Designing a nanobody against a RusA family endodeoxyribonuclease

Our target, a RusA family crossover junction endodeoxyribonuclease from Streptomycetaceae: MIWDFVIPGIPLSVNSKDAKKKQRWIEHVRSCATGKLPEDGFPLSGDVSVSVTYFHSGGTDVDIDNILKRIIDGMYPEVMDDDAQIQDVSASRREMVGASFRNPPPIILPYLVSADPFVYVTVYAAMPQEELPWIGKMKR

Our starting nanobody: QVQLQESGGGLVQAGGSLRLSCAASGNTFDIRILGWYRQAPGKEREFVAAIFYEGGAEYADSVKGRFTISRDNAKNTVYLQMNSLKPEDTAVYYCASLLGGYWGQGTQVTVSS

Co-folded model of the target and the binder:
């Protein structure tokens, strides 16, 4: 894991037609993604994998495949230069009520106590293509 | 069902120390994550610190380096050691459990200049 951050709130769907909501959400994501960004090593220059997890208290109508775009829009150019660096992306939806947590990242603890909805984002170096189980090394 | 009882609040001079305690009872699942929040008059409740039963802890930036959260799992008790107290730390301090389902009644901390 190279970088992680929390975005408090209910994530905005890519299908939202409200331009002011869109701008506010992307600015909010950017503030969260860059708030403690180190001066060195960013923006990331290599290929990355991005994991997005939406934690909610039940009854959500959020479609998990619709939340990625507006979160990623807030991450570049500060976290990575270009969204083309993202080789893998995953999105998950998790209900906090009734969940059992094992070794939770400390940065999510405040939201697990308050039960406020939030998104947890992690950034990893992408696995090199030659290390995937069914794709080999390219010849020179 | 969870019950949370705070203790240890009081009046202290700036630069002083206090130790808050939160005795938790009830469902072990619901008390695995415990935290402290505070609310000053006219302000919104703000996060102070939280701890997982296996020791992972998080702090608000405003208290890092001055406050330490710890827990005694045998007693189901969480502690907040507050050092180098400032007048800005004056608030009612609340203990809270996972998912905001259970809150203590609060304990007043007053830091005089």
């Amino acid at each position: 894991m190279i970088w992680d951050f929390v975005i408090p709130g209910i994530p905005l769907s890519v299908n939202s037609k409200d331009a002011k909501k869109k701008q506010r959400w992307i600015e909010h994501v950017r503030s969260c993604a860059t708030g403690k960004l180190p001066e060195d090593g960013f923006p990331l220059s290599g290929d990355v994998s991005v994991s997005v997890t939406y934690f909610h208290s039940g009854g959500t109508d959020v479609d998990i495949d619709n939340i990625l775009k507006r979160i990623i829009d807030g991450m570049y150019p500060e976290v990575m230069d270009d969204d083309a660096q993202i080789q893998d992306v995953s999105a998950s939806r998790r209900e906090m009520v009734g969940a059992s947590f094992r070794n939770p990242p400390p940065i999510i603890l405040p939201y697990l106590v308050s039960a406020d909805p939030f998104v947890y984002v992690t950034v990893y170096a992408a696995m090199p293509q030659e290390e995937l189980p069914w794709i080999g090394k390219m010849k020179r | 069902q969870v019950q949370l009882q705070e203790s240890g609040g009081g009046l202290v001079q700036a630069g002083g120390s206090l130790r808050l305690s939160c005795a938790a009872s009830g469902n072990t699942f619901d008390i695995r994550i415990l935290g402290w929040y505070r609310q000053a008059p006219g302000k919104e409740r703000e996060f102070v610190a939280a701890i997982f039963y296996e020791g992972g802890a998080e702090y608000a930036d405003s208290v890092k380096g001055r406050f330490t959260i710890s827990r005694d799992n045998a007693k189901n008790t969480v502690y907040l050691q507050m050092n180098s107290l400032k007048p800005e730390d004056t608030a009612v301090y609340y203990c809270a459990s996972l998912l905001g389902g259970y809150w203590g009644q609060g304990t007043q901390v007053t830091v005089s200049s």

The site centres on a helical stretch of the target, including Pro106, Leu109, Pro110, Leu112 and Val113, and the loop leading into it. Nanobody numbering is simply sequential. Every structure and binding effect here is computed, not measured. Each step mutates the best design so far, the incumbent.

Step 1. A note on R32Y with E58K: predicted binding drops sharply. In the incumbent, binder Arg32 in CDR1 only grazes the target, while Glu58 in CDR2 lies against target Pro106, Ile107 and Pro110. The variant has no reliable pose. Disturbing that patch may be the cause, but we cannot separate the mutations.

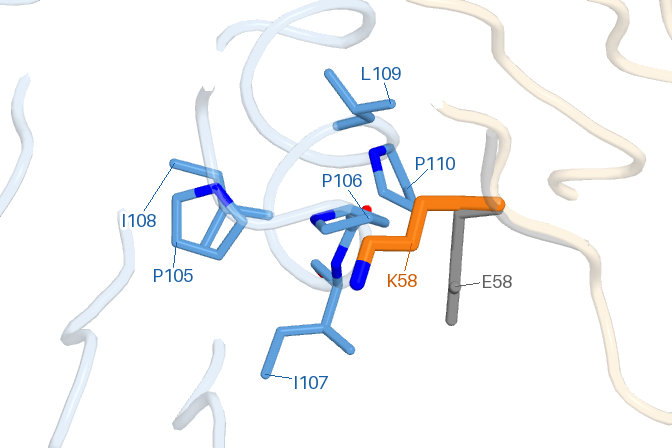
E58K, laid onto the earlier pose near target Pro106, Ile107 and Pro110, with the old side chain gray, the new one orange and the target blue. These views use one predicted model apiece and draw its polar contacts as dashes; the discussion ignores those that don't recur across predictions.

Step 2. Benchmarked against the incumbent, the G35A, L99E variant ranks far lower for predicted binding, and cannot be placed with confidence. Binder Gly35 in CDR1 skims target Val113, and Leu99 in CDR3 rests on target Met96, Val97 and Ala115. A charge may sit badly among those nonpolar residues, or the added methyl may crowd the interface.

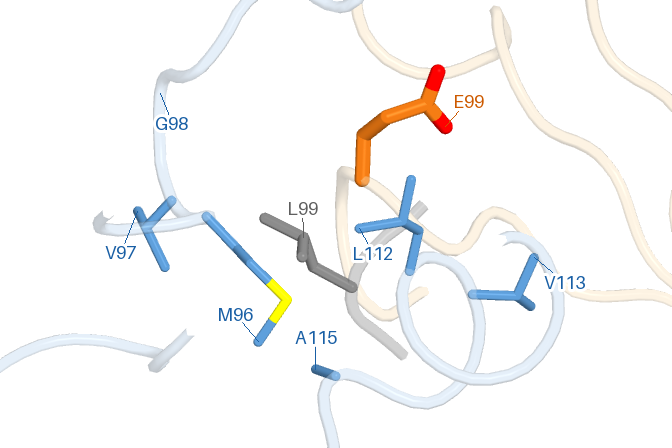
L99E, laid onto the earlier pose near target Met96, Val97 and Ala115.

Step 3. It seems from the prediction that F52S binds much less strongly than the incumbent. Binder Phe52 in CDR2 covers target Phe101, Arg102, Pro104 and Leu109, and with serine no trustworthy pose emerges. This particular design apparently depends on the ring.

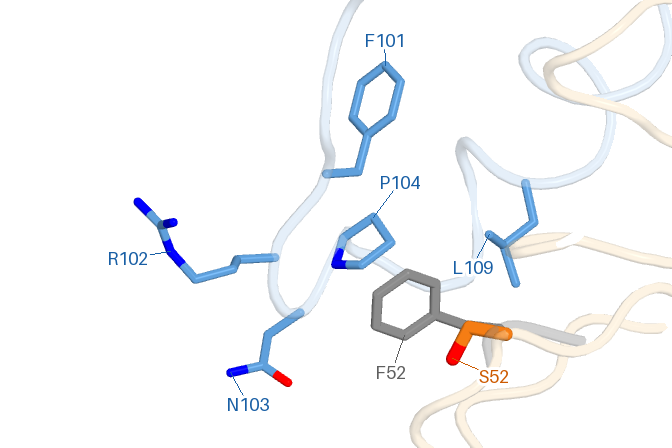
F52S, laid onto the earlier pose near target Phe101, Arg102, Pro104 and Leu109.

Step 4. By the model's reckoning, the L98A, L99G variant is a stronger binder, and it becomes the incumbent. Binder Ala98 keeps the leucine's contact with target Leu112 and adds Val113. Binder Gly99 gives up the leucine's packing, and its backbone hydrogen bonding shifts from target Leu112 and Val113 to target Gly98. Binder Ile33 gains target Phe101, though binder Phe52 and Gly100 lose contacts. A slimmer CDR3 may let the nanobody settle more comfortably.

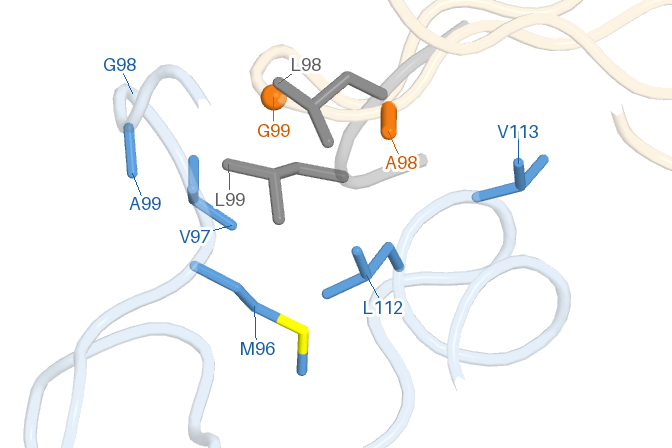
L98A and L99G, with the old binder laid onto the new pose near target Gly98, Leu112 and Val113.

Step 5. I31V with G101K is expected to improve binding, and we carry both forward. Neither position, in CDR1 and CDR3 respectively, holds a steady target contact before or after. Binder Gly99 and Gly100 regain backbone hydrogen bonds to target Leu112 and Val113, while some packing fades elsewhere. The effect is presumably indirect, perhaps through loop shape.

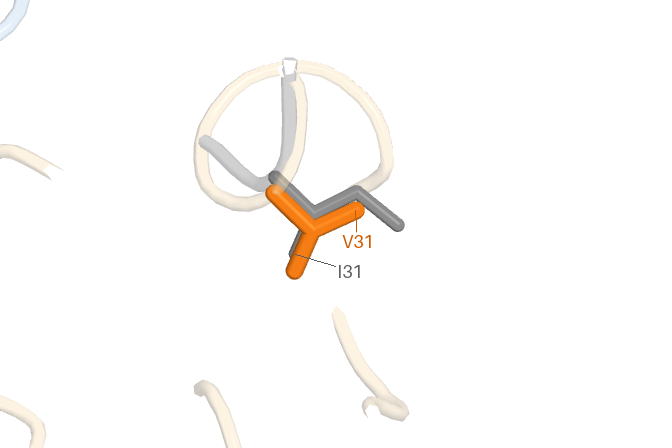
I31V, with no target residue close enough to draw.

Step 6. A note on A98L: predicted binding falls steeply. Binder Ala98, by now only brushing target Leu112 and Val113, gives way to a leucine that presses on Leu112, and binder Phe52 and Gly99 gain contacts. These additions don't explain the loss, but the single mutation does show that alanine is preferred here in this design.

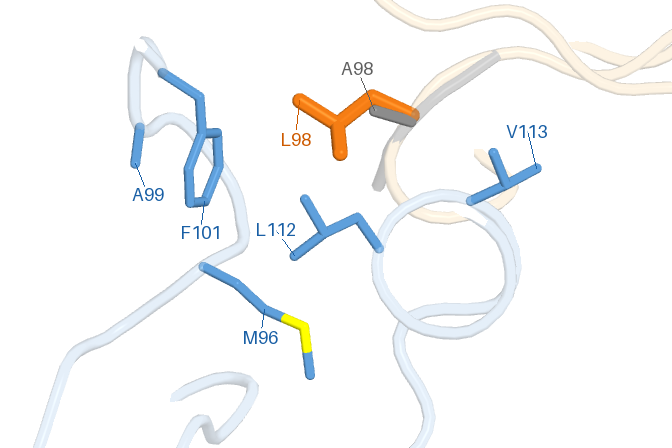
A98L beside target Phe101, Leu112 and Val113.

Step 7. Set against the incumbent, the I33L, A57P variant ranks lower for predicted binding. In CDR1, binder Leu33 keeps the isoleucine's contacts with target Leu109 and Leu112 and adds Val113. In CDR2, binder Pro57 still skims target Pro106 but loses the alanine's faint touch on Leu109. The contacts say little; altered branching or proline's rigid backbone could be responsible.

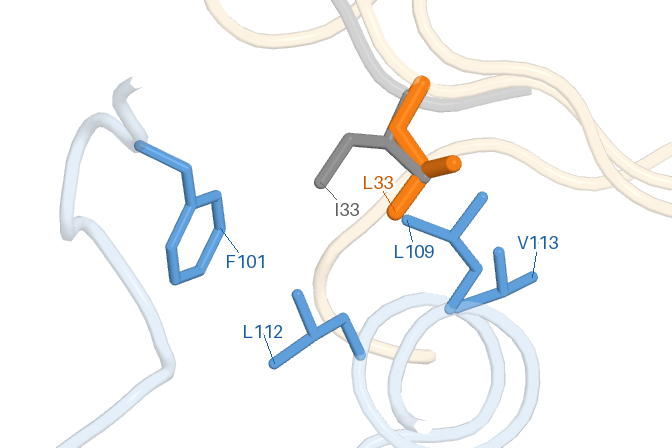
I33L beside target Leu109, Leu112 and Val113.

Step 8. It seems that the F29L, F52D variant binds about as strongly in the model, so the incumbent stays. Binder Leu29 in CDR1 loosens the phenylalanine's contact with target Ser100, and binder Asp52 keeps only target Pro104. In possible compensation, binder Arg32 hydrogen-bonds to the backbone of target Phe101, binder Ile33 meets that same residue, and binder Glu54 reaches target Arg102.

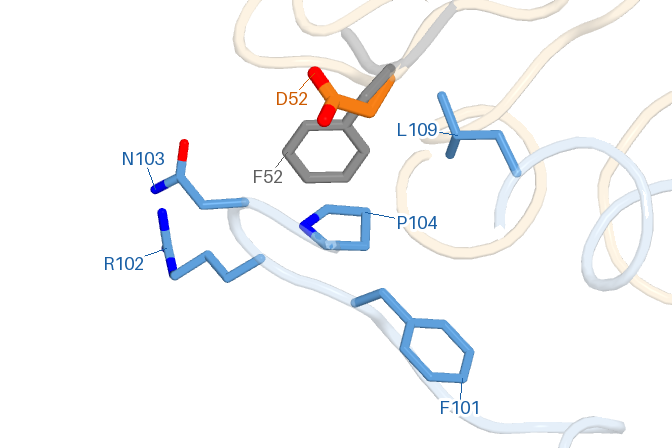
F52D beside target Phe101, Arg102 and Pro104.

Step 9. By the model's reckoning, D30G is about as good a binder as the incumbent, which we keep. Neither aspartate nor glycine at this CDR1 position steadily engages the target. Binder Phe52 picks up target Leu109, to no evident benefit.

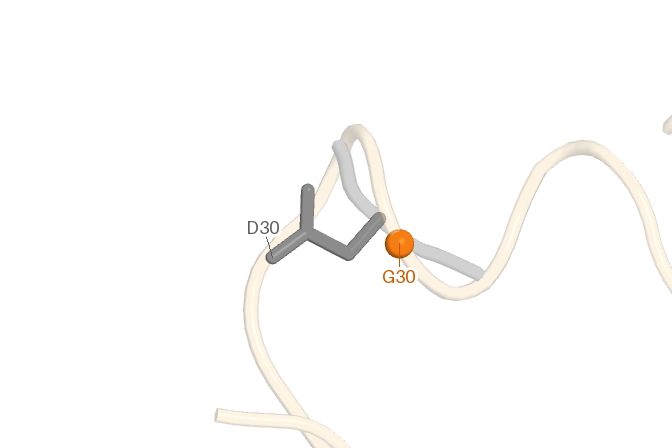
D30G, with no target residue near enough to show.

Step 10. F52S is expected to improve binding, and this variant becomes the incumbent. Binder Ser52 lets go of target Phe101 and Arg102 but keeps Pro104. Binder Ile33 takes over Phe101, while Glu54 in CDR2 lies along target Arg102 and hydrogen-bonds to the backbone of target Asn103. The very mutation that failed in step 3 now helps, so the background matters: with the mutations from steps 4 and 5 in place, removing the ring may let its neighbours close in.

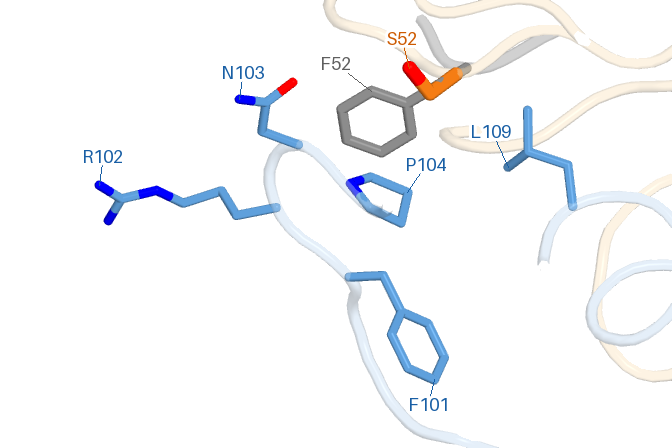
F52S beside target Phe101, Arg102, Asn103 and Pro104.

Step 11. A note on G99R with G100A: predicted binding goes down. Binder Arg99 adds packing against target Val97 and Ala115 and a backbone bond to Val113, and both positions keep their existing backbone bonds. Lost contacts are therefore no explanation. Perhaps this turn needs glycine's backbone freedom at one position or both.

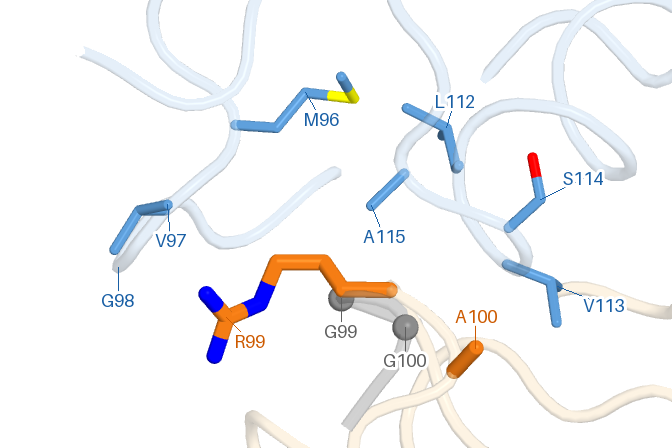
G99R and G100A beside target Val97, Leu112, Val113 and Ala115.

Step 12. Benchmarked against the incumbent, the S52K, A57E variant ranks far lower for predicted binding. Binder Lys52 goes beyond the serine's contact, hydrogen-bonding to target Asn103 and the Pro104 backbone and touching Leu109; binder Glu57 only grazes target Pro106. However, binder Glu54 loses its Arg102 contact and Asn103 bond, and binder Ile33 loses target Leu112. The long lysine may displace better interactions, though the glutamate could contribute.

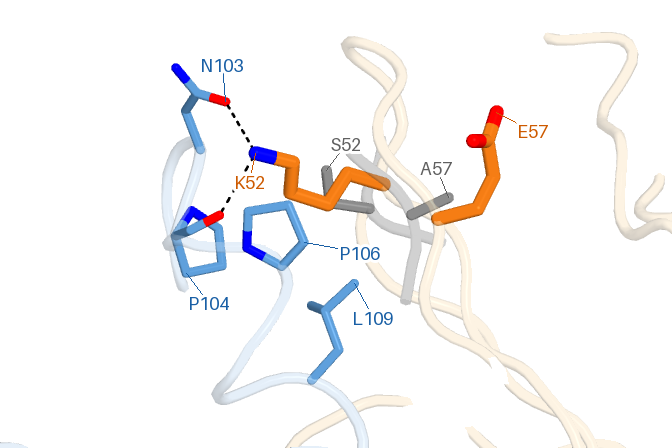
S52K and A57E beside target Asn103, Pro104, Pro106 and Leu109.

Step 13. It seems that the A50V, A98Y variant binds less strongly in the prediction. Binder Val50 in CDR2 adds target Pro110 to the alanine's Leu109 contact. Binder Tyr98 reaches target Phe101 and Leu112 and hydrogen-bonds to the Met96 backbone. Meanwhile binder Ile33 loses Phe101, and framework Tyr37 loses its bond to the Pro110 backbone. As in step 6, bulk at binder position 98 may be unwelcome, but the valine is not cleared.

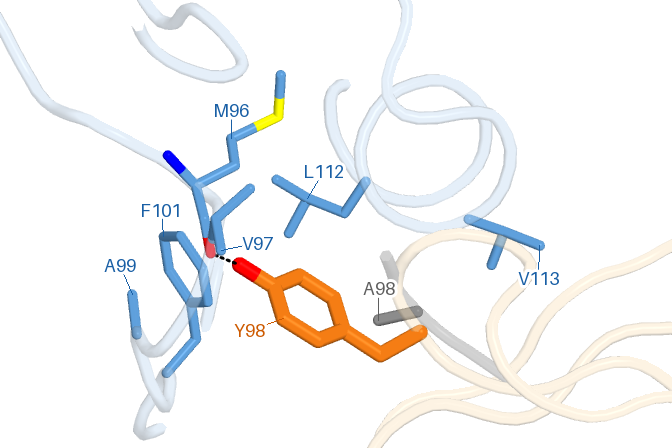
A98Y beside target Met96, Phe101 and Leu112.

Step 14. By the model's reckoning, the E58G, S97D variant is a much weaker binder, without a dependable pose. Glycine removes the side chain that lay across target Pro106, Ile107 and Pro110. In CDR3, aspartate puts a charge where binder Ser97 brushed the nonpolar target Val113. Either could be costly.

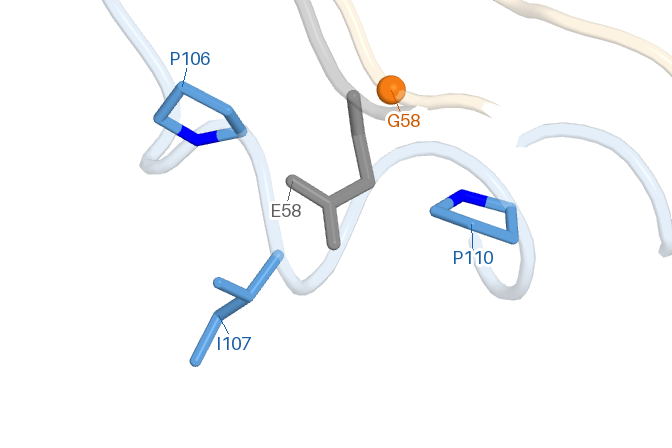
E58G beside target Pro106, Ile107 and Pro110.

Step 15. I33L with E54Y is expected to weaken binding greatly. Binder Leu33 retains target Leu112 but loses Phe101 and Leu109. Binder Tyr54 still touches target Arg102 but loses Asn103, hydrogen bond included, and has no negative charge to complement the arginine. Both mutations plausibly loosen the hold on this loop.

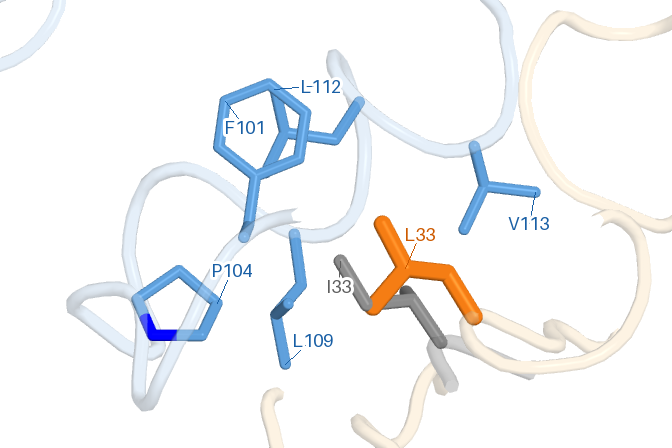
I33L beside target Phe101, Leu109 and Leu112.

Step 16. A note on R32E: predicted binding stays about level, and the incumbent stands. Binder Arg32's hydrogen bond to the backbone of target Phe101 gives way to one between Glu32 and target Ser100. Either charge seems acceptable here.

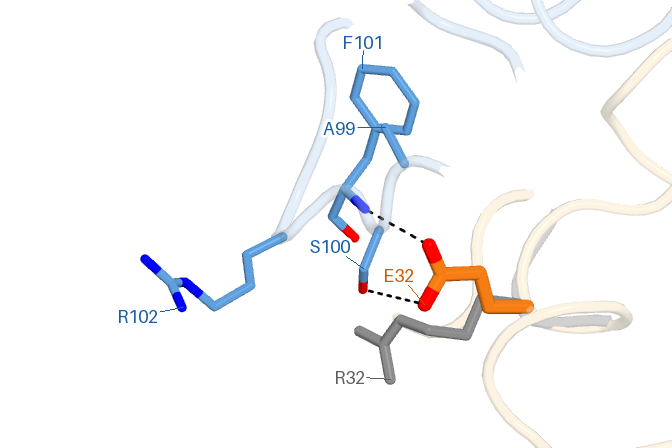
R32E beside target Ser100 and Phe101.

The best design overall comes from step 10. It carries I31V, F52S, L98A, L99G and G101K, has a confidently modelled interface, and is predicted to bind far better than the start.

Its sequence: QVQLQESGGGLVQAGGSLRLSCAASGNTFDVRILGWYRQAPGKEREFVAAISYEGGAEYADSVKGRFTISRDNAKNTVYLQMNSLKPEDTAVYYCASAGGKYWGQGTQVTVSS

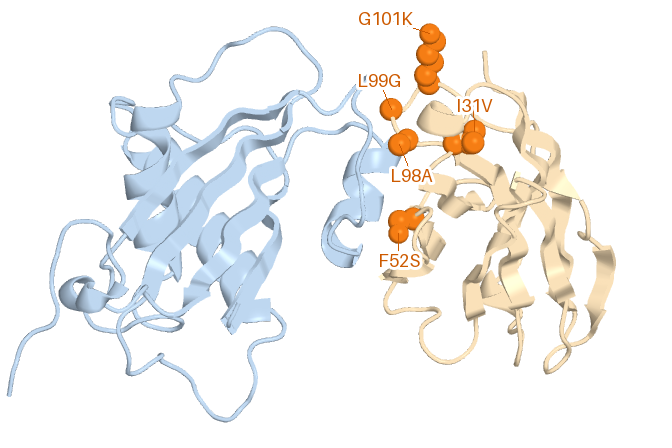
The final complex, with the target pale blue, the binder pale orange and side chains that differ from the start as orange spheres.

So what does this target want? The predictions favor nonpolar cover for its helical face: binder Ile33 on target Phe101, Leu109 and Leu112, binder Ala50 on Leu109, and framework Tyr37 and Phe47 around Pro110 and Val113, with the tyrosine also donating a hydrogen bond. They favor keeping binder Glu58 across target Pro106, Ile107 and Pro110, and binder Glu54 at target Arg102 and Asn103, although the glutamates and Ile33 were only ever changed alongside other residues. Framework Asp61 forms a salt bridge with target Lys36, which goes untested.

In CDR3, the predictions favor small residues: Ala98, then Gly99 and Gly100 offering their backbones to target Leu112 and Val113. Serine suits binder position 52, but only in the later background, and positions 30 and 32 appear tolerant. Avoid bulk at binder positions 98 to 100, and be wary of lysine at 52 or leucine at 33. Above all, don't trust added contacts alone, since several variants here gain them and are still predicted to bind worse.